The target was a Flavobacterium protein containing a DUF4375 domain. Its binding site was mostly helical, with leucines and aromatic side chains lying beside positively charged and polar ones. Every structure and every binding effect described here is a computational prediction, with nothing measured.

Target sequence: MKYSLFIFLFLWPLWGWGQAQPKKKKTPNTTTTAAHSEKSKLPDEIDRTLKLKLAVIQYFVAQPDDKGETLFWQTKGKLTFGIVNYTEAQNPVFKELFIKQYHEMYKEYILMISQGDVAATTTFMQLLVRHELEYRALLTPEQLTLYRNAFQTMETSNRQTYDSYTGLFFSDSLLQAYQNGFR

Starting design, a 69-residue minibinder: MSDEEKLAIYANKFLDAKINLDKKKAKYYLEKAIKQAEKVLKKLEKAGEGNSPLGKQIKDAIAFFKSQQ

Computed backbone of the complex, before any changes:
């Protein structure tokens, strides 16, 4: 039984990603937050949520046998149902998307671990952003509004639930921050 | 079971509880993971390995777990 090794793997290779991007962390003199103090914390929040996402993904990838796929689509489905009021007809569409996303994610996660550099990690995060956009595209306008409002509420008033969702999804602020960071 | 294996088990159970929205279980295993990681770090420091690659990774893991409190 080797899942203790898998846990240590996610702690070892992935923690170096933040160190490989030192230029984004060197703005102490420009971090004056006269209007919005929350803006001065965004780089730390990006780092924290990146580590959270990688830890959650490692949890799924390290599952024995083929349980990772089933756990992944069931978990994303459960979290989706907790926010949006989706129909019975939508359920197989979400399931099909999440299974596809798991396999794409699994493949790119293994590549990222084997390469262990900033470029590989950036490519992986670009995939996760693409997966978020694909997910949002399945939502009706009403469901998208529910999704965005619920996420915004969790971000301000329910940190633990916010972190549970942030492991697999993006708030608007994080989505924008990650897309900007790719540039 | 080794201290390192216990840490891995606690971290895994914390993440499982978190993704299942189980706040009580997540808090319990998070506290266990922090204590166990600190124990592992102390052993490494006594062996002169606190700044080894593994020691640095354990320090980073502790920072991550504490950020989840």
């Amino acid at each position: 039984m080797k899942y203790s090794l898998f846990i240590f793997l996610f702690l070892w290779p992935l923690w170096g990603w933040g160190q490989a991007q030192p230029k984004k962390k060197k703005t102490p003199n420009t971090t004056t937050t006269a209007a919005h103090s929350e803006k001065s914390k965004l780089p730390d929040e990006i780092d924290r949520t990146l580590k959270l996402k990688l830890a959650v993904i490692q949890y799924f990838v390290a599952q024995p046998d083929d349980k990772g796929e089933t756990l992944f689509w069931q978990t994303k489905g459960k979290l989706t149902f907790g926010i949006v009021n989706y129909t019975e007809a939508q359920n197989p569409v979400f399931k099909e998307l999440f299974i596809k996303q798991y396999h794409e994610m699994y493949k790119e996660y293994i590549l990222m671990i084997s390469q262990g550099d900033v470029a590989a990690t950036t490519t992986f995060m670009q995939l996760l952003v693409r997966h978020e956009l694909e997910y949002r595209a399945l939502l009706t306008p009403e469901q998208l509004t529910l999704y965005r409002n619920a996420f915004q509420t969790m971000e301000t008033s329910n940190r633990q639930t916010y972190d549970s969702y942030t492991g697999l999804f993006f708030s608007d602020s994080l989505l924008q921050a990650y897309q900007n960071g790719f540039r | 079971m080794s201290d390192e294996e216990k840490l891995a088990i606690y971290a895994n159970k914390f993440l499982d509880a978190k993704i299942n929205l189980d706040k009580k279980k997540a808090k319990y295993y998070l506290e266990k993971a922090i204590k166990q990681a600190e124990k592992v770090l102390k052993k490494l420091e006594k062996a002169g390995e606190g700044n080894s690659p593994l020691g640095k990774q354990i320090k980073d893991a502790i920072a991550f777990f504490k950020s989840q409190q």

## Step 1: Ile19 to Phe

With Ile19 to Phe, the binder was expected to bind far less tightly. In the binder's first helix, Ile19 had rested against the target's Val56, Tyr59 and Phe60. The variant could not be placed reliably, perhaps because a rigid ring was too big for this hydrophobic patch.

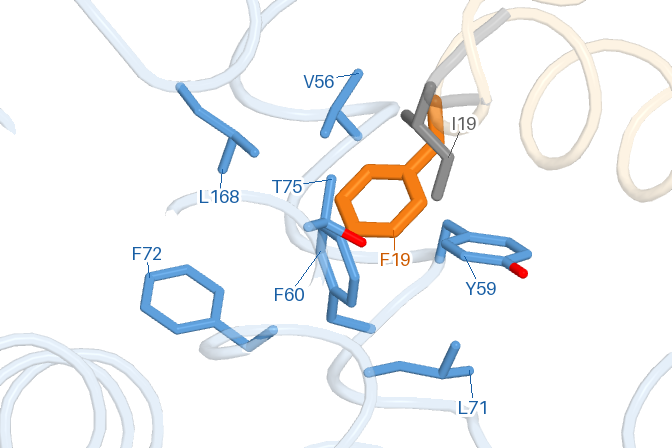
Ile19 to Phe, overlaid on the earlier pose near the target's Val56, Tyr59 and Phe60, with the old side chain gray, the new one orange and target residues blue. The close-ups each come from a single predicted structure, whose polar contacts are dashed; the discussion ignores those that don't recur across predictions.

## Step 2: Asp60 to Tyr

After Asp60 to Tyr, the modelled binder held on much more loosely than the best design so far. Asp60, in the third helix, had lain against the target's Trp15. Aromatic rings can pair well, but no dependable binding position emerged, so tyrosine may have lacked room.

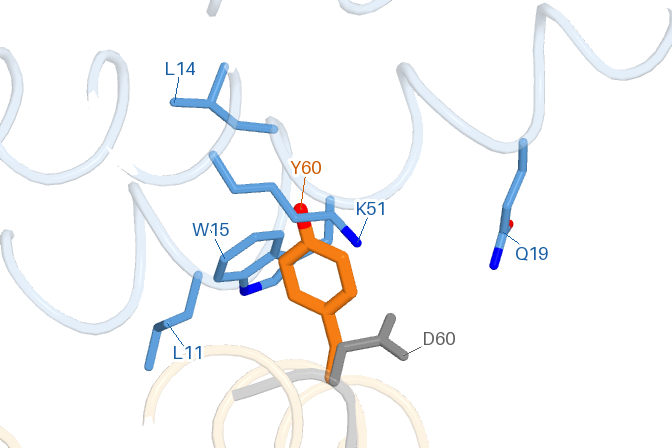
Asp60 to Tyr, overlaid on the earlier pose near the target's Leu11, Trp15 and Lys51.

## Step 3: Phe64 to Asn

My read on Phe64 to Asn was a large predicted loss in affinity. This third-helix ring had covered the target's Lys51, Leu52 and Ala55. Small, polar asparagine probably could not replace that greasy surface, and the binder's placement became uncertain.

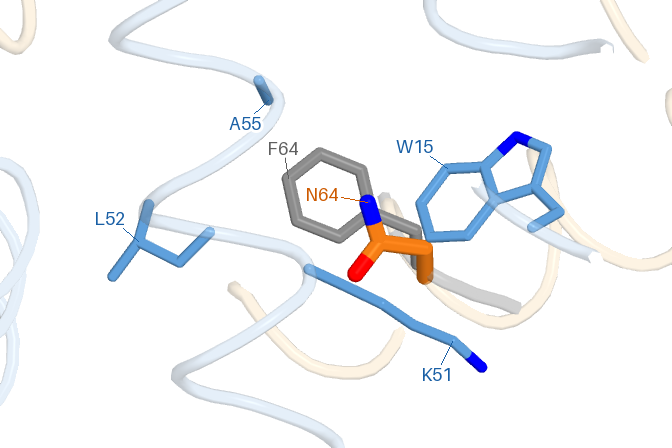
Phe64 to Asn, overlaid on the earlier pose near the target's Lys51, Leu52 and Ala55.

## Step 4: Phe64 to Asp

The computed outcome of Phe64 to Asp was a steep loss of binding. Although a negative charge might complement the target's Lys51, no convincing complex formed. Together with the asparagine result, this suggested that position 64 needed hydrophobic bulk.

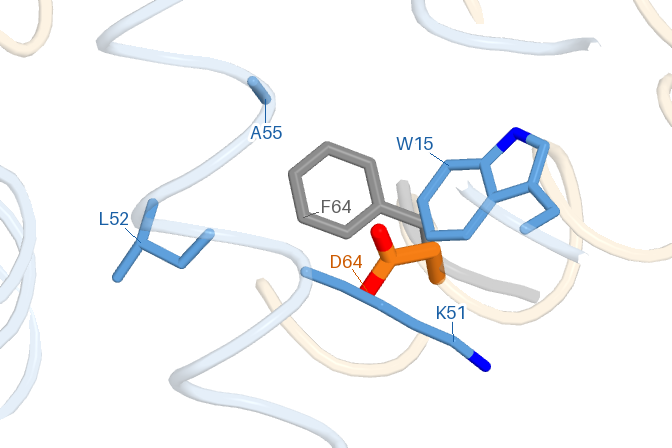
Phe64 to Asp, overlaid on the earlier pose near the target's Lys51, Leu52 and Ala55.

## Step 5: Asn12 to Glu

Per the model, binding after Asn12 to Glu moved sharply downward. Asn12 had leaned on the target's Tyr59 from the first helix, and the variant found no reliable position. A longer, charged side chain may have been awkward beside that ring.

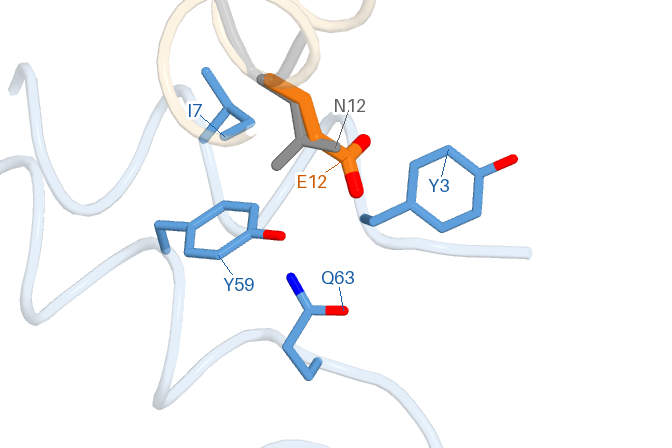
Asn12 to Glu, overlaid on the earlier pose near the target's Tyr59 and Gln63.

## Step 6: Glu4 to Lys

Glu4 to Lys gave a much worse binder in the prediction. Glu4, early in the first helix, had no lasting contact with the target, yet reversing its charge left the docking uncertain. The contacts did not explain this.

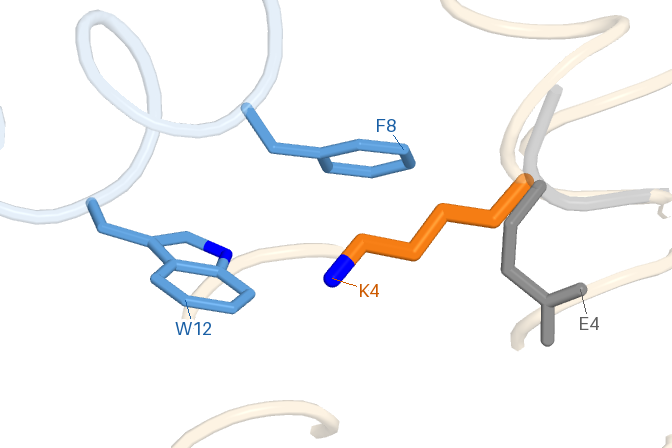
Glu4 to Lys, overlaid on the earlier pose near the target's Phe8 and Trp12.

## Step 7: Leu21 to Gly

With Leu21 to Gly, binding was expected to be far weaker. From the loop after the first helix, Leu21 had nestled against the target's Leu79. Glycine removed that side chain and probably loosened the loop, either of which could explain why no clear binding position remained.

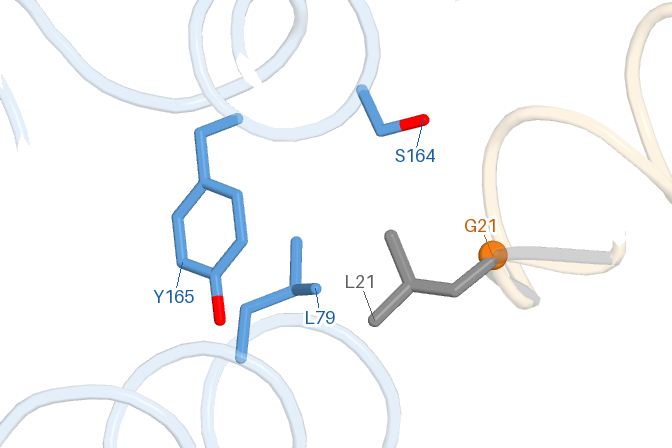
Leu21 to Gly, overlaid on the earlier pose near the target's Leu79, Ser164 and Tyr165.

## Step 8: Leu7 to Pro

After Leu7 to Pro, the binder's predicted grip was much looser. Leu7 had made no consistent target contact, but the variant could not be placed with confidence. Proline lacks the backbone hydrogen that helices use for hydrogen bonding, so it probably disrupted the first helix.

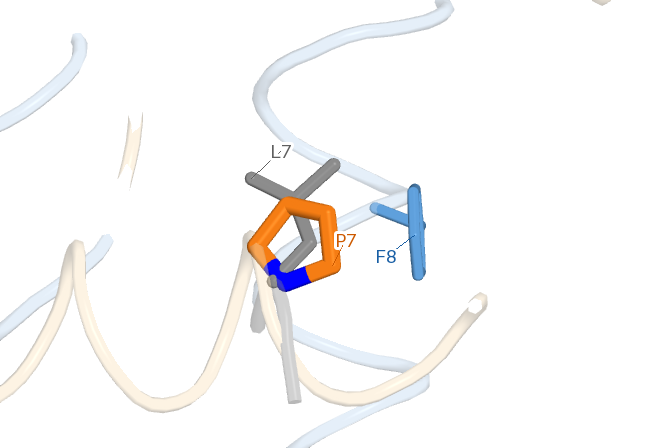
Leu7 to Pro, overlaid on the earlier pose near the target's Phe8.

## Step 9: Ser67 to Glu

I read Ser67 to Glu as a predicted gain in affinity. Near the end of the third helix, serine had sat against the target's Arg48, whereas glutamate formed a salt bridge with the target's Lys51. Its length and negative charge seemed to suit this positive patch. The edit was carried forward in the new best design so far.

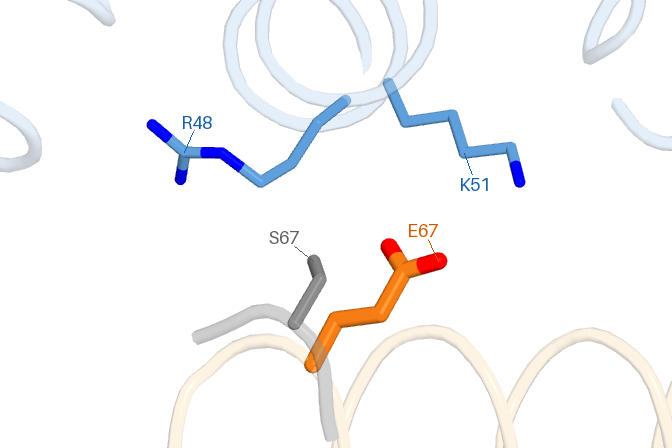
Ser67 to Glu beside the target's Arg48 and Lys51.

## Step 10: Asn20 to Asp

The outcome of Asn20 to Asp was a large predicted loss of binding. Asn20, at the end of the first helix, had only grazed the target's Lys78. The variant docked differently, with aspartate brushing the target's Trp73 and Gln74 instead of pairing with that lysine. Such faint contacts left the cause unclear.

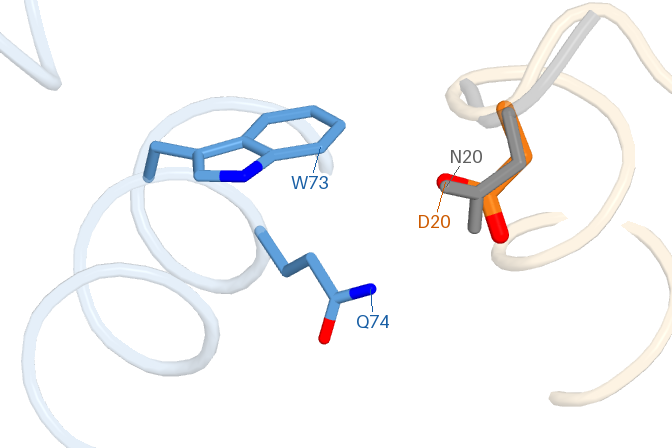
Asn20 to Asp near the target's Trp73 and Gln74, with the old binder overlaid on the new pose.

## Step 11: Gln68 to Leu

Modelled binding moved upward after Gln68 to Leu. At the tip of the third helix, glutamine had hardly reached the target's Leu52 and Asp163. Leucine settled against Leu52 and made a backbone hydrogen bond to the target's Gln160.

Meanwhile, the binder's Lys18 left Leu52 and formed hydrogen bonds to both the side chain and backbone of Gln160. Leucine was plausibly the better cover for a hydrophobic spot, and the new hydrogen bonds may also have helped. The edit was kept, joining Glu67 in the best design so far.

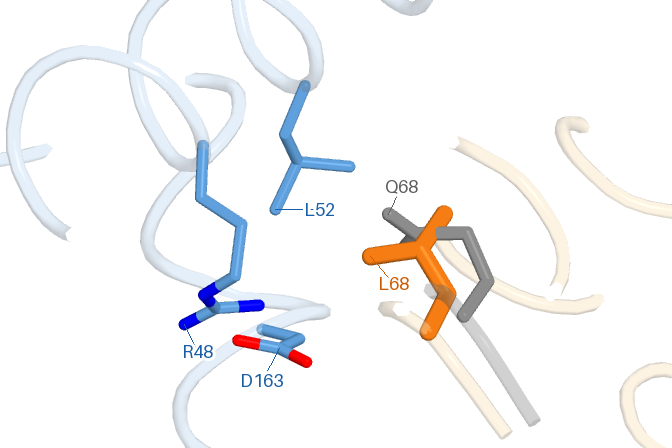
Gln68 to Leu beside the target's Arg48, Leu52 and Asp163.

## Step 12: Leu15 to Arg

Leu15 to Arg made a far worse binder, by prediction. Leu15 had pressed against the target's Ala55 and Tyr59 from the first helix. Arginine yielded no trustworthy complex, probably because it brought a long, charged side chain into a largely nonpolar contact.

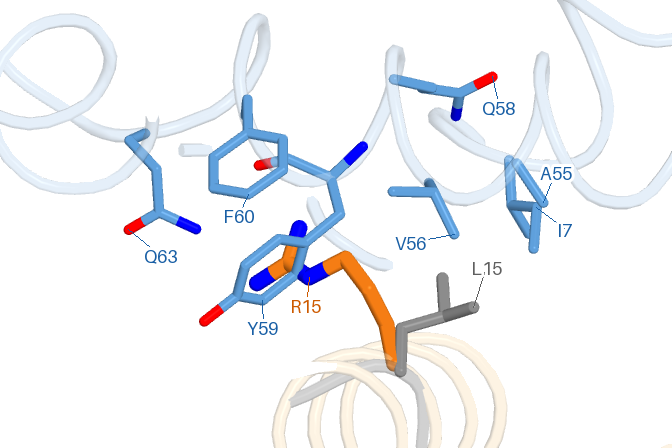
Leu15 to Arg, overlaid on the earlier pose near the target's Ala55, Val56 and Tyr59.

## Step 13: Leu15 to Tyr

With Leu15 to Tyr, the binder was expected to bind much less tightly. Its position was again unresolved. Tyrosine and arginine are both larger than leucine and polar at the tip, so the space by the target's Ala55 and Tyr59 seemed to favor something compact and nonpolar.

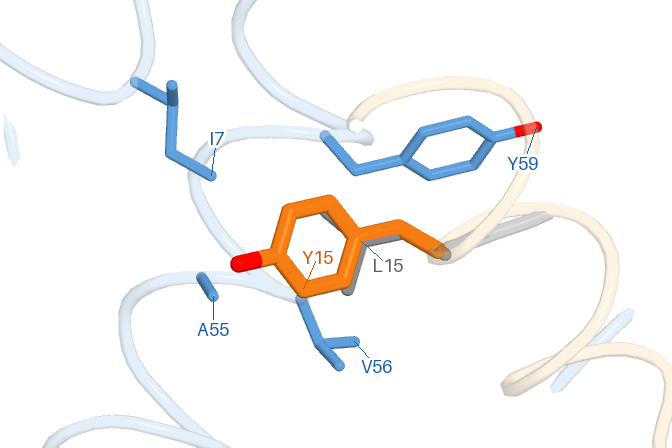
Leu15 to Tyr, overlaid on the earlier pose near the target's Ala55, Val56 and Tyr59.

## Step 14: Glu67 to Gln

After Glu67 to Gln, the modelled hold was far looser than that of the best design so far. In that design, Glu67 lay against the target's Arg48. The variant shifted, leaving glutamine just skimming the target's Asn85, and the binder's Lys23 lost its hydrogen bond to the target's Asn158. Glutamine is a neutral near-twin of glutamate, so the charge was probably what mattered here.

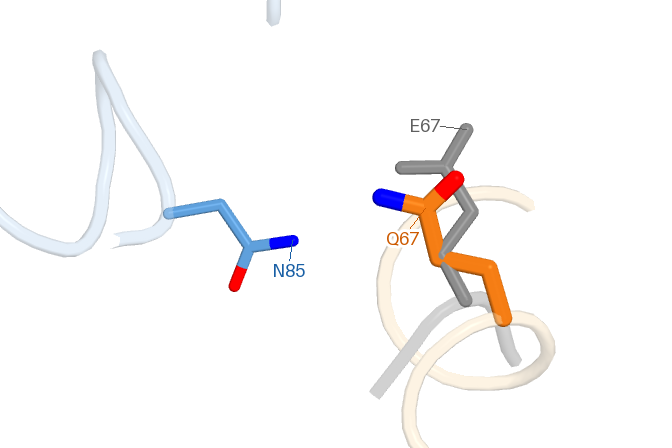
Glu67 to Gln near the target's Asn85, with the old binder overlaid on the new pose.

## Step 15: Phe65 to Lys

My reading of Phe65 to Lys was a large drop in predicted affinity. Phe65, in the third helix, had no persistent target contact. Lysine touched the target's Phe10 and hydrogen-bonded to its backbone, but the binder moved and its Ile19 came away from the target's Val56. Phe65 may have supported the binder's own fold.

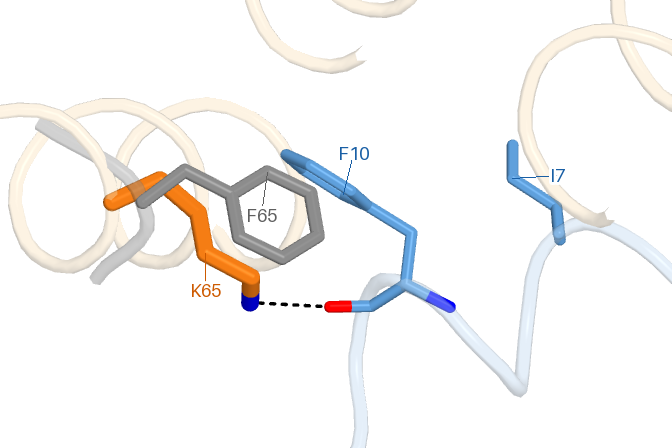
Phe65 to Lys beside the target's Ile7 and Phe10.

## Step 16: Glu4 to Lys

The computed outcome of Glu4 to Lys, now alongside Glu67 and Leu68, was a heavy loss of binding. Neither side chain kept in touch with the target, yet the binder slid and its Lys23 lost the hydrogen bond to the target's Asn158. The cause was presumably indirect, perhaps because negative charge tends to stabilize the start of a helix.

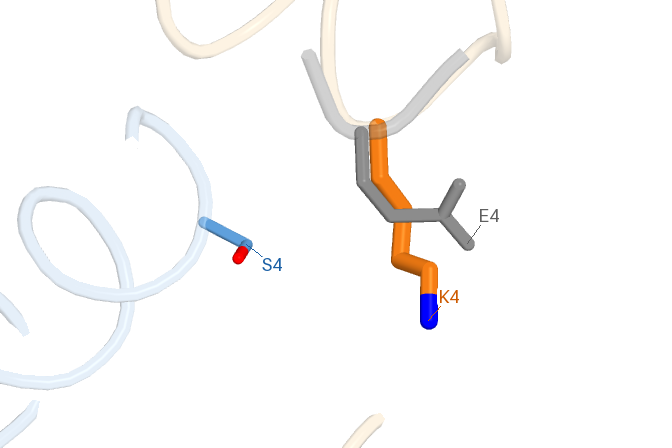
Glu4 to Lys near the target's Ser4.

## Step 17: Asp16 to Gly

Per the model, binding after Asp16 to Gly moved neither clearly up nor down. Asp16, in the first helix, had lain against the target's Tyr59 and hydrogen-bonded to it. Glycine scarcely met that ring, and the bond from the binder's Lys23 to the target's Asn158 also disappeared. These contacts were apparently dispensable, but the edit offered no advantage and was not kept.

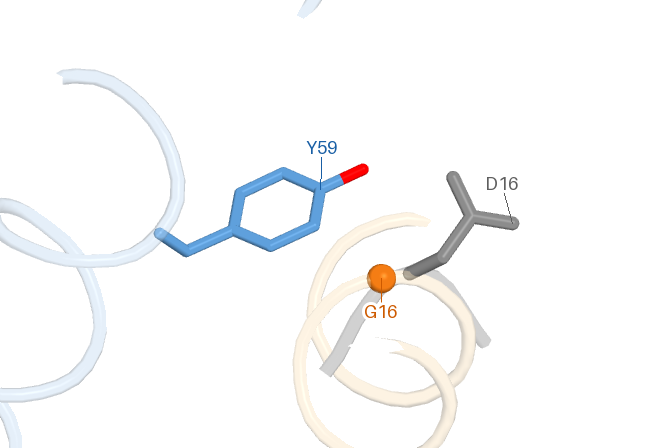
Asp16 to Gly beside the target's Tyr59.

## The final design and what this target wants

The best design overall came from step 11 and carried Ser67 to Glu and Gln68 to Leu. It had a confidently modelled interface and was predicted to bind far better than the start.

Final sequence: MSDEEKLAIYANKFLDAKINLDKKKAKYYLEKAIKQAEKVLKKLEKAGEGNSPLGKQIKDAIAFFKELQ

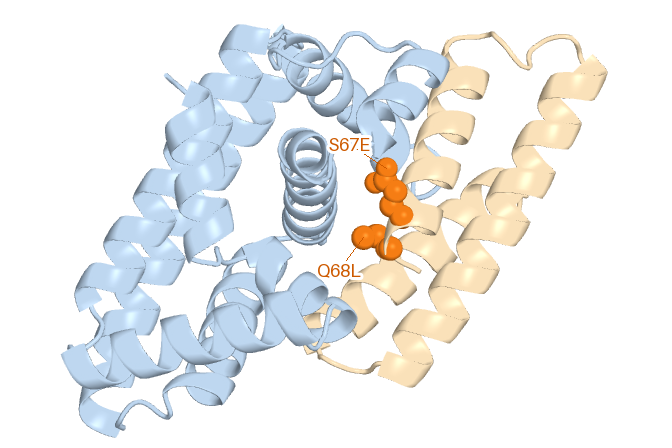
The whole final complex, with the target pale blue, the binder pale orange and the side chains that differ from the start as orange spheres.

The predictions favored well-sized hydrophobic side chains at the heart of the interface. The binder's Leu15 and Ile19 fitted around the target's Tyr59, Leu21 met Leu79 and Tyr165, Phe64 covered Lys51, Leu52 and Ala55, and Leu68 added a second contact with Leu52.

Around that core, they favored a negative charge at binder position 67, near the target's Arg48 and Lys51. Hydrogen bonds ran from the binder's Lys18 to Gln160 and Ser164, from Asn20 to Lys78, and from Lys23 to Asn158 and Thr161, though neither lysine was tested by an edit. The bond from the binder's Asp16 to Tyr59 appeared optional.

The predictions argued against larger side chains at binder positions 15, 19 and 60, small polar ones at 64, glycine at 21, and the acidic replacements tried at 12 and 20. They also favored leaving Glu4, Leu7 and Phe65 in place, even though none of them made steady contact with the target.